# Designing a minibinder for nucleoid-associated protein KDA58_15590

The target is nucleoid-associated protein KDA58_15590 from a Planctomycetaceae bacterium.

Target sequence: MFQGLAQMAKLLSNPQEIQNQAQQMKSRLADMRLPGDAAEGRVQVEASGDHRILSISIDEQLLQEGPEIVQGHVLSACNAALERARSAAAQELSQLTSGLGLPGLDKFLG

Starting minibinder: SIEEKIKRLYDLAIDAFRGDEEAVEEAIELLEEIAEDVKDDPEASKALKDMIENIKKYAQKNPETAGIYFHIIIVAMLQ

Here is the predicted structure of the unmutated complex.
Amino acid sequence: MFQGLAQMAKLLSNPQEIQNQAQQMKSRLADMRLPGDAAEGRVQVEASGDHRILSISIDEQLLQEGPEIVQGHVLSACNAALERARSAAAQELSQLTSGLGLPGLDKFLG
Amino acid sequence: SIEEKIKRLYDLAIDAFRGDEEAVEEAIELLEEIAEDVKDDPEASKALKDMIENIKKYAQKNPETAGIYFHIIIVAMLQ
């Protein structure tokens, strides 16, 4: 553990490439559309990679089941979409660091 | 433990990368704790302190950049 730190400190002392990549990634994260659904597709939610719920779609007949049931399904769909968005952002981060010639983290963190 | 701190830092790196400015501040504090925890390895401690200085200079206003820096530091620590 810690054997790569001195070499990486030198890499990080030149920030221009990392700042360029971060700006491109900010746009890609904002443009991501990650789905979540509940009630067998009758609630559909989309999230972006940058922490936003972008749309919620509810089947009209589901509304007749009452507000507590609808709220539970919307909550479930939102949480599913946000989790997929976080996973997509984590994968983008891992791919970015691999493109810089750095090994990935997934095998070490489980 | 230092492993728990590294796992927390991984989560903070993702949050910063997604634009969370508060995650940047917490991650910097956590890195400072890790640098103190490993003071018996002067090369590692110095490298961490140098990287923290770079983050403060170049990335504190840009959480996406800071998230990339945190991720790179985690990769380097686990080698």
């Amino acid at each position: 553990m810690f054997q790569g730190l001195a070499q990486m400190a030198k890499l990080l002392s030149n920030p221009q490439e990392i700042q360029n990549q971060a700006q491109q990634m900010k746009s890609r994260l904002a443009d991501m559309r990650l789905p979540g659904d509940a009630a067998e597709g009758r609630v559909q939610v989309e999230a972006s990679g940058d922490h936003r719920i972008l749309s919620i779609s509810i089947d009209e007949q589901l509304l007749q089941e009452g507000p507590e049931i609808v709220q539970g399904h919307v909550l479930s769909a939102c949480n599913a979409a946000l989790e997929r968005a976080r996973s997509a952002a984590a994968q983008e981060l891992s791919q970015l660091t691999s493109g810089l010639g750095l090994p990935g983290l997934d095998k070490f963190l489980g | 433990s230092i492993e728990e701190k590294i796992k927390r830092l991984y989560d903070l790196a993702i949050d910063a990368f997604r634009g969370d400015e508060e995650a940047v501040e917490e991650a910097i504090e956590l890195l400072e704790e890790i640098a103190e925890d490993v003071k018996d390895d002067p090369e590692a401690s110095k490298a961490l302190k140098d990287m923290i200085e770079n983050i403060k200079k170049y990335a504190q206003k840009n959480p996406e950049t800071a998230g990339i820096y945190f991720h790179i530091i985690i990769v380097a620590m686990l080698q």

Every structure and binding effect here is a prediction, and none has been measured.

## The first helix and its neighbours

We begin with I to V at position 14 of the binder, and the design ranks about level with the start, our baseline. Valine is one carbon shorter but still rests against the target's R86 and A90, so that carbon seems dispensable. Elsewhere, binder M51 loses touch with target M8. We keep isoleucine.

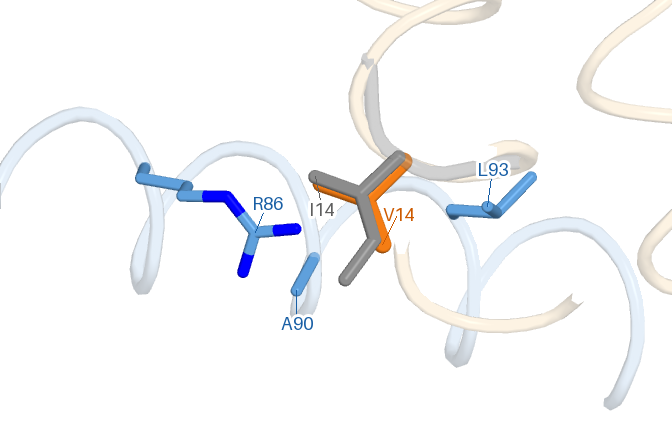
I to V at position 14 beside target R86, A90 and L93, with the old side chain gray, the new one orange and target residues blue. Each close-up shows one of several predicted models, with close polar atoms joined by dashes; some don't hold up in repeat predictions, and the text doesn't count them.

Trial 2 pairs A to L at position 13 with Y to N at position 58, in the third helix. This design ranks lower. In the baseline, A13 only grazes target L93, while Y58 lies against target P15 and has a backbone hydrogen bond with Q19. The new complex cannot be modelled with confidence, so we have no new contacts to read and cannot single out either replacement.

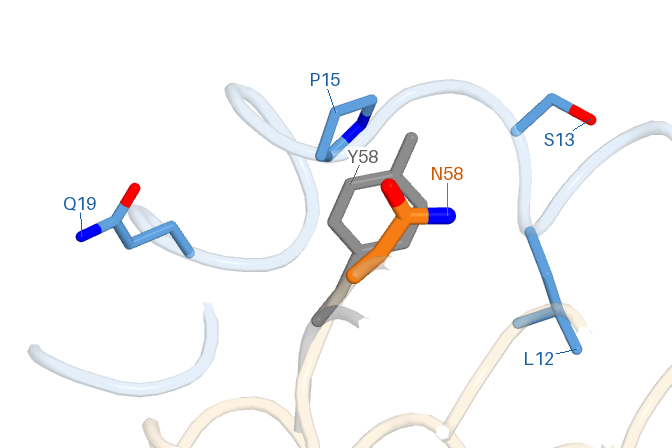
Y to N at position 58, with target L12, S13, P15 and Q19.

In trial 3 we have F to A at position 17, which is expected to enhance affinity. The phenylalanine ring touches target M25, L29, A89, E92 and L93, and alanine keeps only M25 and L93. Meanwhile, binder I68 gains contact with target Q21 and M25. One reading is that the ring crowds this patch, and a methyl group lets the neighbouring helix settle in. This design becomes the baseline.

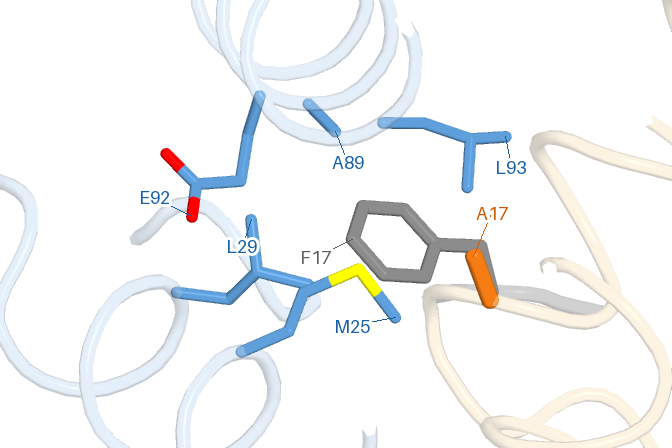
F to A at position 17, with target M25, L29, A89, E92 and L93.

## The third and fourth helices

Trial 4 makes two replacements in the fourth helix, Y to M at position 69 and A to G at position 76. Computed binding goes up. Methionine gives up tyrosine's hydrogen bond to the backbone of target L12, but keeps the packing on L12 and I18 and adds P15. Glycine trades alanine's contacts with target L5 and M8 for a backbone-to-backbone hydrogen bond with G4. Binder I72 also reaches target L11 and I18.

A flexible side chain and a closer backbone approach could both help, and we cannot divide the credit. Both replacements enter the baseline.

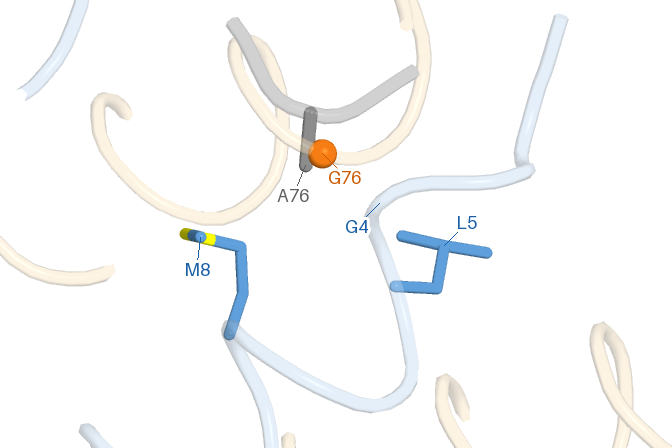
A to G at position 76, with target G4, L5 and M8.

With N to Q at position 54, trial 5 leaves computed binding essentially unchanged. Asparagine only skims target A9, L12 and S13, whereas the longer glutamine forms a hydrogen bond to the backbone of L12. Such a bond may do little more than replace one with water. The baseline retains asparagine.

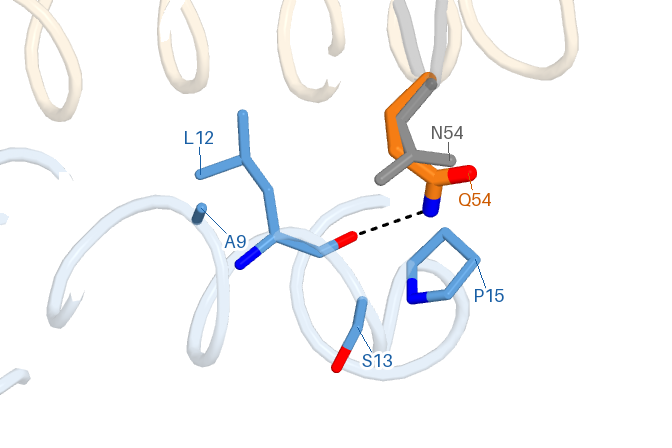
N to Q at position 54, with target A9, L12, S13 and P15.

Trial 6 combines Y to M at position 58 with M to Y at position 69, and it ranks far lower. Position 58 still touches target P15. The restored tyrosine at 69 contacts target L12 and I18, but misses P15 and does not recover its earlier hydrogen bond. Binder A17 loses target M25, while binder E64 gains a salt bridge to target K26.

These modest shifts do not explain so large a drop. Both trials that replace Y58 rank lower, which is suggestive, but each includes a second replacement. We discard the pair.

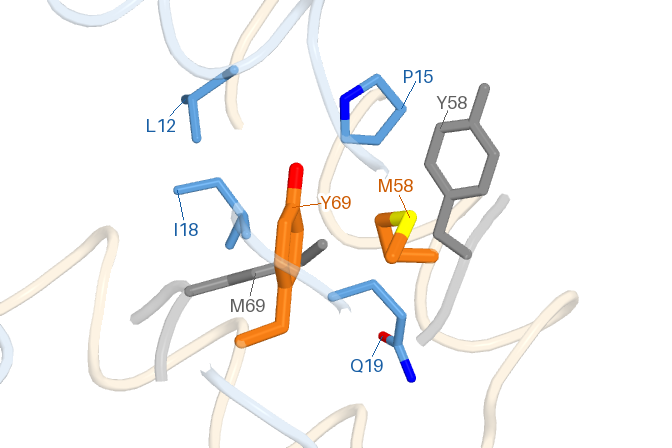
M to Y at position 69 and Y to M at position 58, with the old binder laid onto the new pose, beside target L12, P15, I18 and Q19.

Next, trial 7 makes E to L at position 64, and this is expected to reduce affinity. Glutamate lies against target K26, and leucine adds A22 and M25. But binder A17 loses target M25, binder T65 loses target Q19, and binder H71 loses its hydrogen bond to target T97. Leucine may be disturbing the wider fit, and it also removes a negative charge beside a lysine. Glutamate stays.

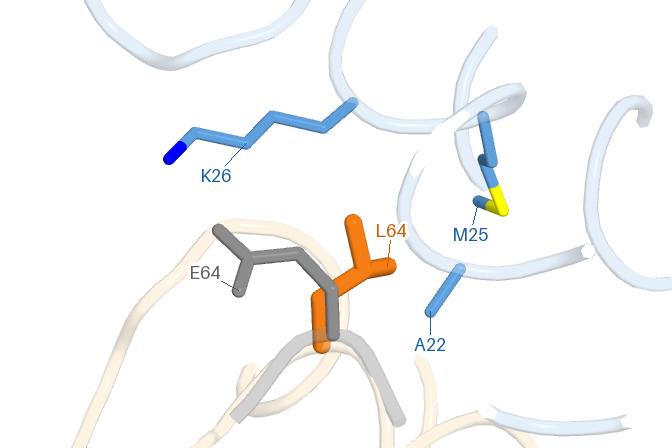
E to L at position 64, with target A22, M25 and K26.

For I to L at position 73, in trial 8, computed binding goes down. Isoleucine sits against target L12, while leucine leaves that partner and just brushes L5. Binder I72 and M77 also lose target L11 and L5, respectively, despite new contacts elsewhere with target F2 and L102. The two side chains are isomers, so where the chain branches seems to matter here. We keep I73.

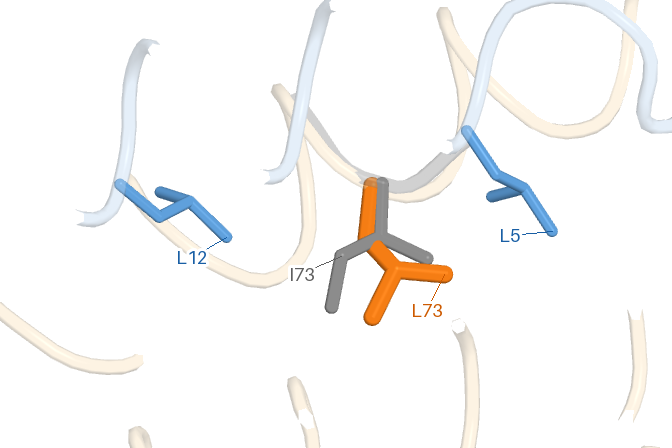
I to L at position 73, with target L5 and L12.

## Beside the target's G49 to H51 loop

Trial 9 is R to Q at position 18, in the first helix, and the design ranks higher. Arginine forms hydrogen bonds with target H51 and the backbone of G49, but it also puts a positive charge near target R86. Glutamine keeps the G49 bond, adds one to the backbone of A85, and nestles against D50, H51 and A89, though the H51 bond goes. Binder E64 also gains contact with target M25.

The likely benefit is that a neutral amide supplies hydrogen bonds without the charge repulsion. We carry Q18 forward.

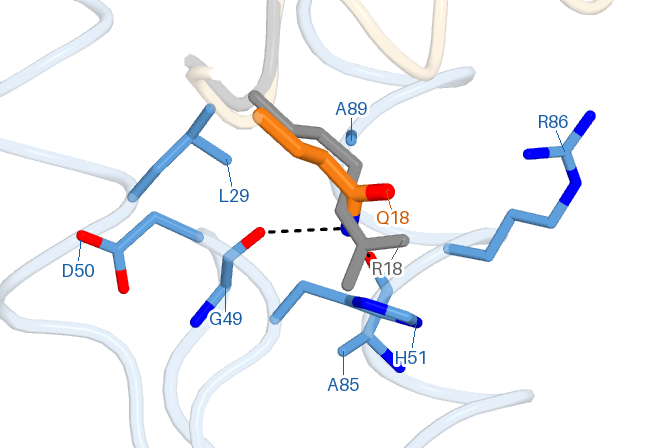
R to Q at position 18, with target L29, G49, D50, H51, A85, R86 and A89.

## Along the fourth helix

In trial 10, I to L at position 68 comes with L to F at position 78, and the ranking holds about steady. Leucine at 68 keeps target I18, Q21, A22, L93 and L96 but loses M25. Phenylalanine at 78 keeps target F108 and adds M1. Binder M69 and I72 both let go of target I18. Gains and losses may cancel, and neither replacement is kept.

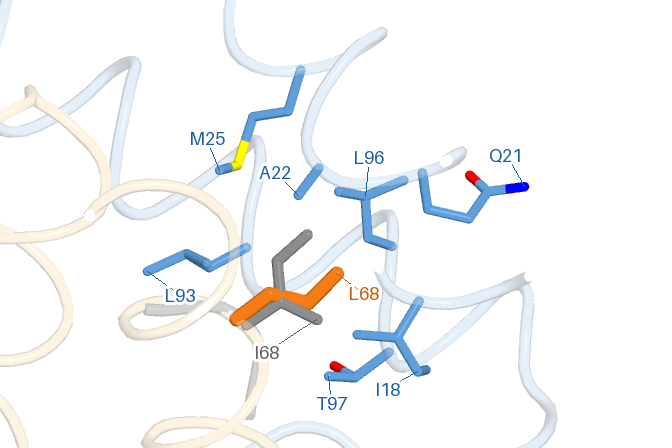
I to L at position 68, with target I18, Q21, A22, M25, L93, L96 and T97.

Computed binding hardly moves in trial 11, with M to L at position 77. Both side chains cover target F2 and L5. The backbone hydrogen bonds from binder 77 to target F2 and from binder G76 to target G4 disappear, while binder A44 picks up F2. Hydrophobic cover may matter more here than those bonds. Methionine remains.

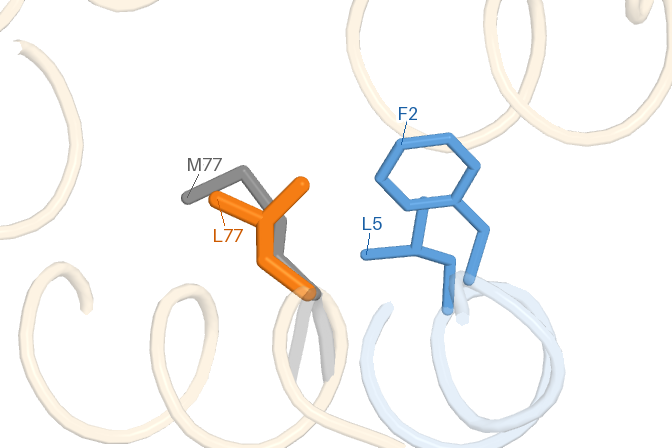
M to L at position 77, with target F2 and L5.

Trial 12, M to F at position 69, is expected to leave affinity much the same. In the present baseline, methionine touches target L12 and I18. Phenylalanine adds P15, while binder I68 loses target Q21. An aromatic ring apparently fits here, so ring bulk alone is an unlikely explanation for trial 6. We stay with M69.

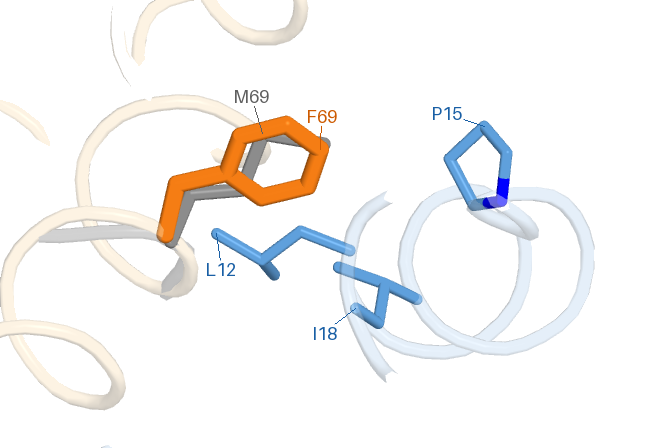
M to F at position 69, with target L12, P15 and I18.

## The target's loop revisited

Trial 13 makes Q to L at position 18, and computed binding goes down. Leucine touches the same target residues, D50, H51 and A89, but its side chain cannot form hydrogen bonds to the backbones of G49 and A85. Taken with trial 9, this suggests that the site prefers a side chain both polar and uncharged. Q18 stays in the baseline.

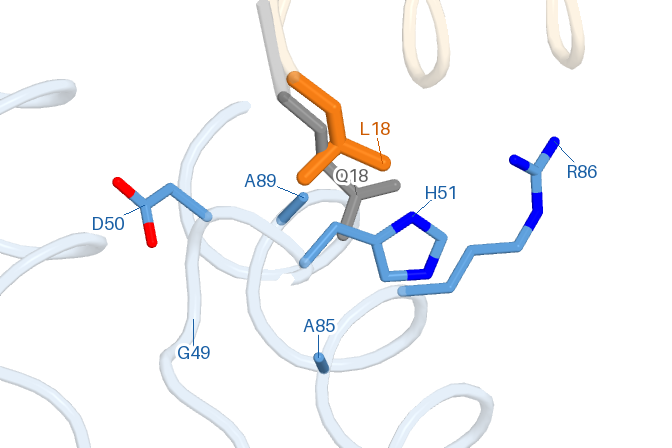
Q to L at position 18, with target G49, D50, H51, A85, R86 and A89.

## The hydrophobic centre and the target's two ends

I to V at position 68, in trial 14, ranks alongside the baseline. Valine loses target Q21 but retains I18, A22, M25, L93 and L96. That mostly hydrophobic cluster seems to tolerate a slightly smaller side chain. Isoleucine is retained.

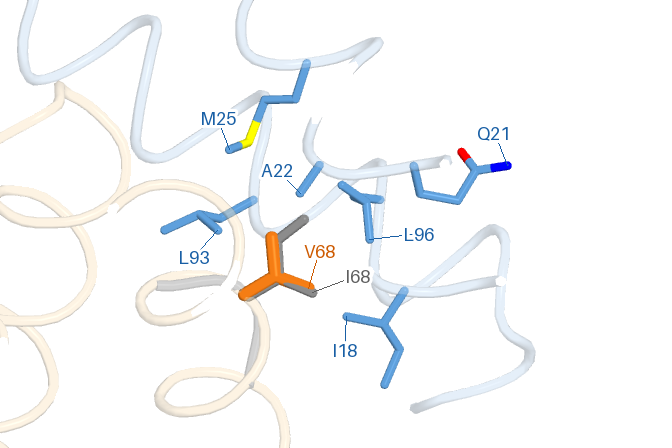
I to V at position 68, with target I18, Q21, A22, M25, L93 and L96.

Trial 15 brings A to H at position 44, in the third helix, with little change in expected affinity. Alanine scarcely reaches target F2 and L5. Histidine contacts both and forms a hydrogen bond to the F2 backbone, while binder M77 loses L5. Extra contacts with a possibly flexible end of the target may be worth little, and we keep alanine.

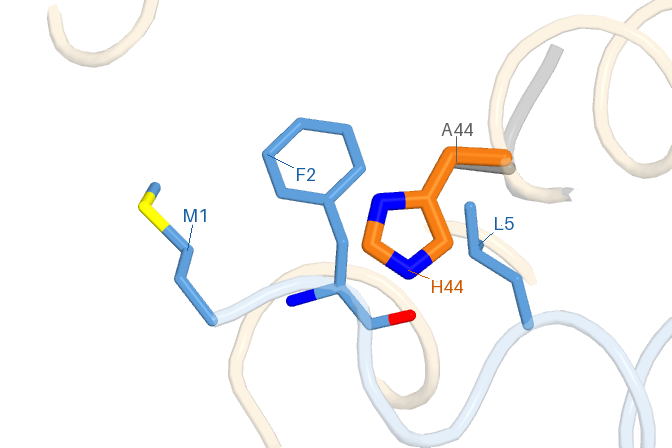
A to H at position 44, with target M1, F2 and L5.

At the binder's tip, trial 16 makes Q to L at position 79, and computed binding stays about level. Glutamine lightly brushes target M1 through G4, along with P103, whereas leucine settles against G4. Glycine offers little surface to bury, which may explain the indifference. The baseline keeps Q79.

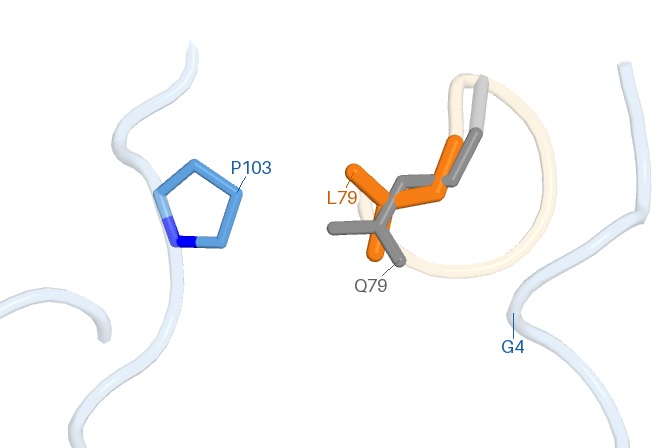
Q to L at position 79, with target G4 and P103.

Trial 17 is K to D at position 7, in the first helix, and it ranks about the same. Lysine leans on target F108, which the shorter aspartate hardly reaches, but binder Y10 takes up contact with that ring. This handover may be why even a charge reversal is tolerated. Lysine stays.

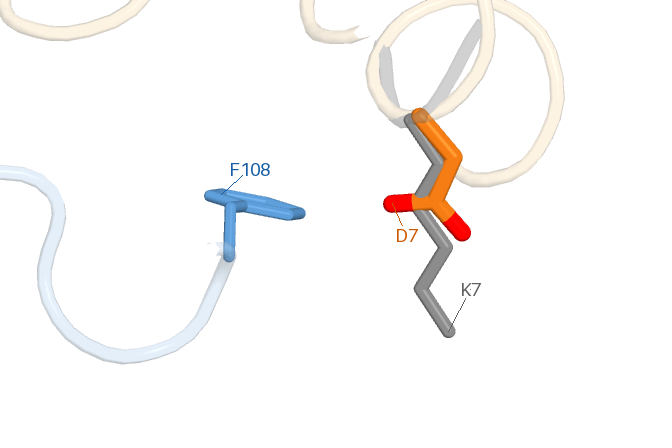
K to D at position 7, with target F108.

## What the target wants from a binder

The best design is the one from trial 9. It carries F to A at position 17, R to Q at position 18, Y to M at position 69 and A to G at position 76. It ranks far higher than the start, and its interface is modelled with confidence.

Final sequence: SIEEKIKRLYDLAIDAAQGDEEAVEEAIELLEEIAEDVKDDPEASKALKDMIENIKKYAQKNPETAGIMFHIIIVGMLQ

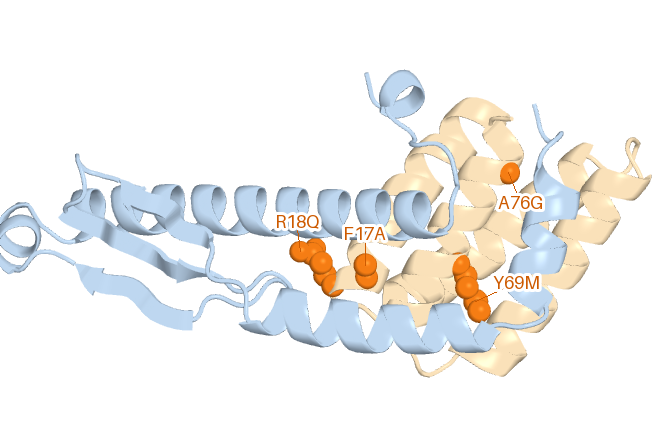
The whole final complex, with the target pale blue, the binder pale orange and the side chains that differ from the start as orange spheres.

The predictions favor a broad hydrophobic face built on the binder's fourth helix. Binder I68 and I72 cover a patch that includes target M8, L12, I18, M25 and L93, with I73 against L12. Binder M51 and M77 cover target L5, while Y10, V75 and L78 meet the region around target L105 and F108. Position 68 accepts valine, 69 accepts phenylalanine and 77 accepts leucine, but 73 prefers isoleucine to leucine. G76 is favored together with M69, though its separate contribution is unknown.

On the first helix, the predictions favor a small side chain at 17 and a neutral amide at 18 that can bond to the target's backbone. Binder D11 and D15 form salt bridges with target R86, although no trial tests them. On the fourth helix, glutamate suits position 64, beside target K26.

The predictions argue against a bulky ring at 17, arginine or leucine at 18, and leucine at 64 or 73. Replacing Y58 calls for caution, though that evidence comes only from paired replacements. Added contacts at 44, 54 and 79 bring no clear computed gain, so the fit of each side chain appears to matter more than how much it touches.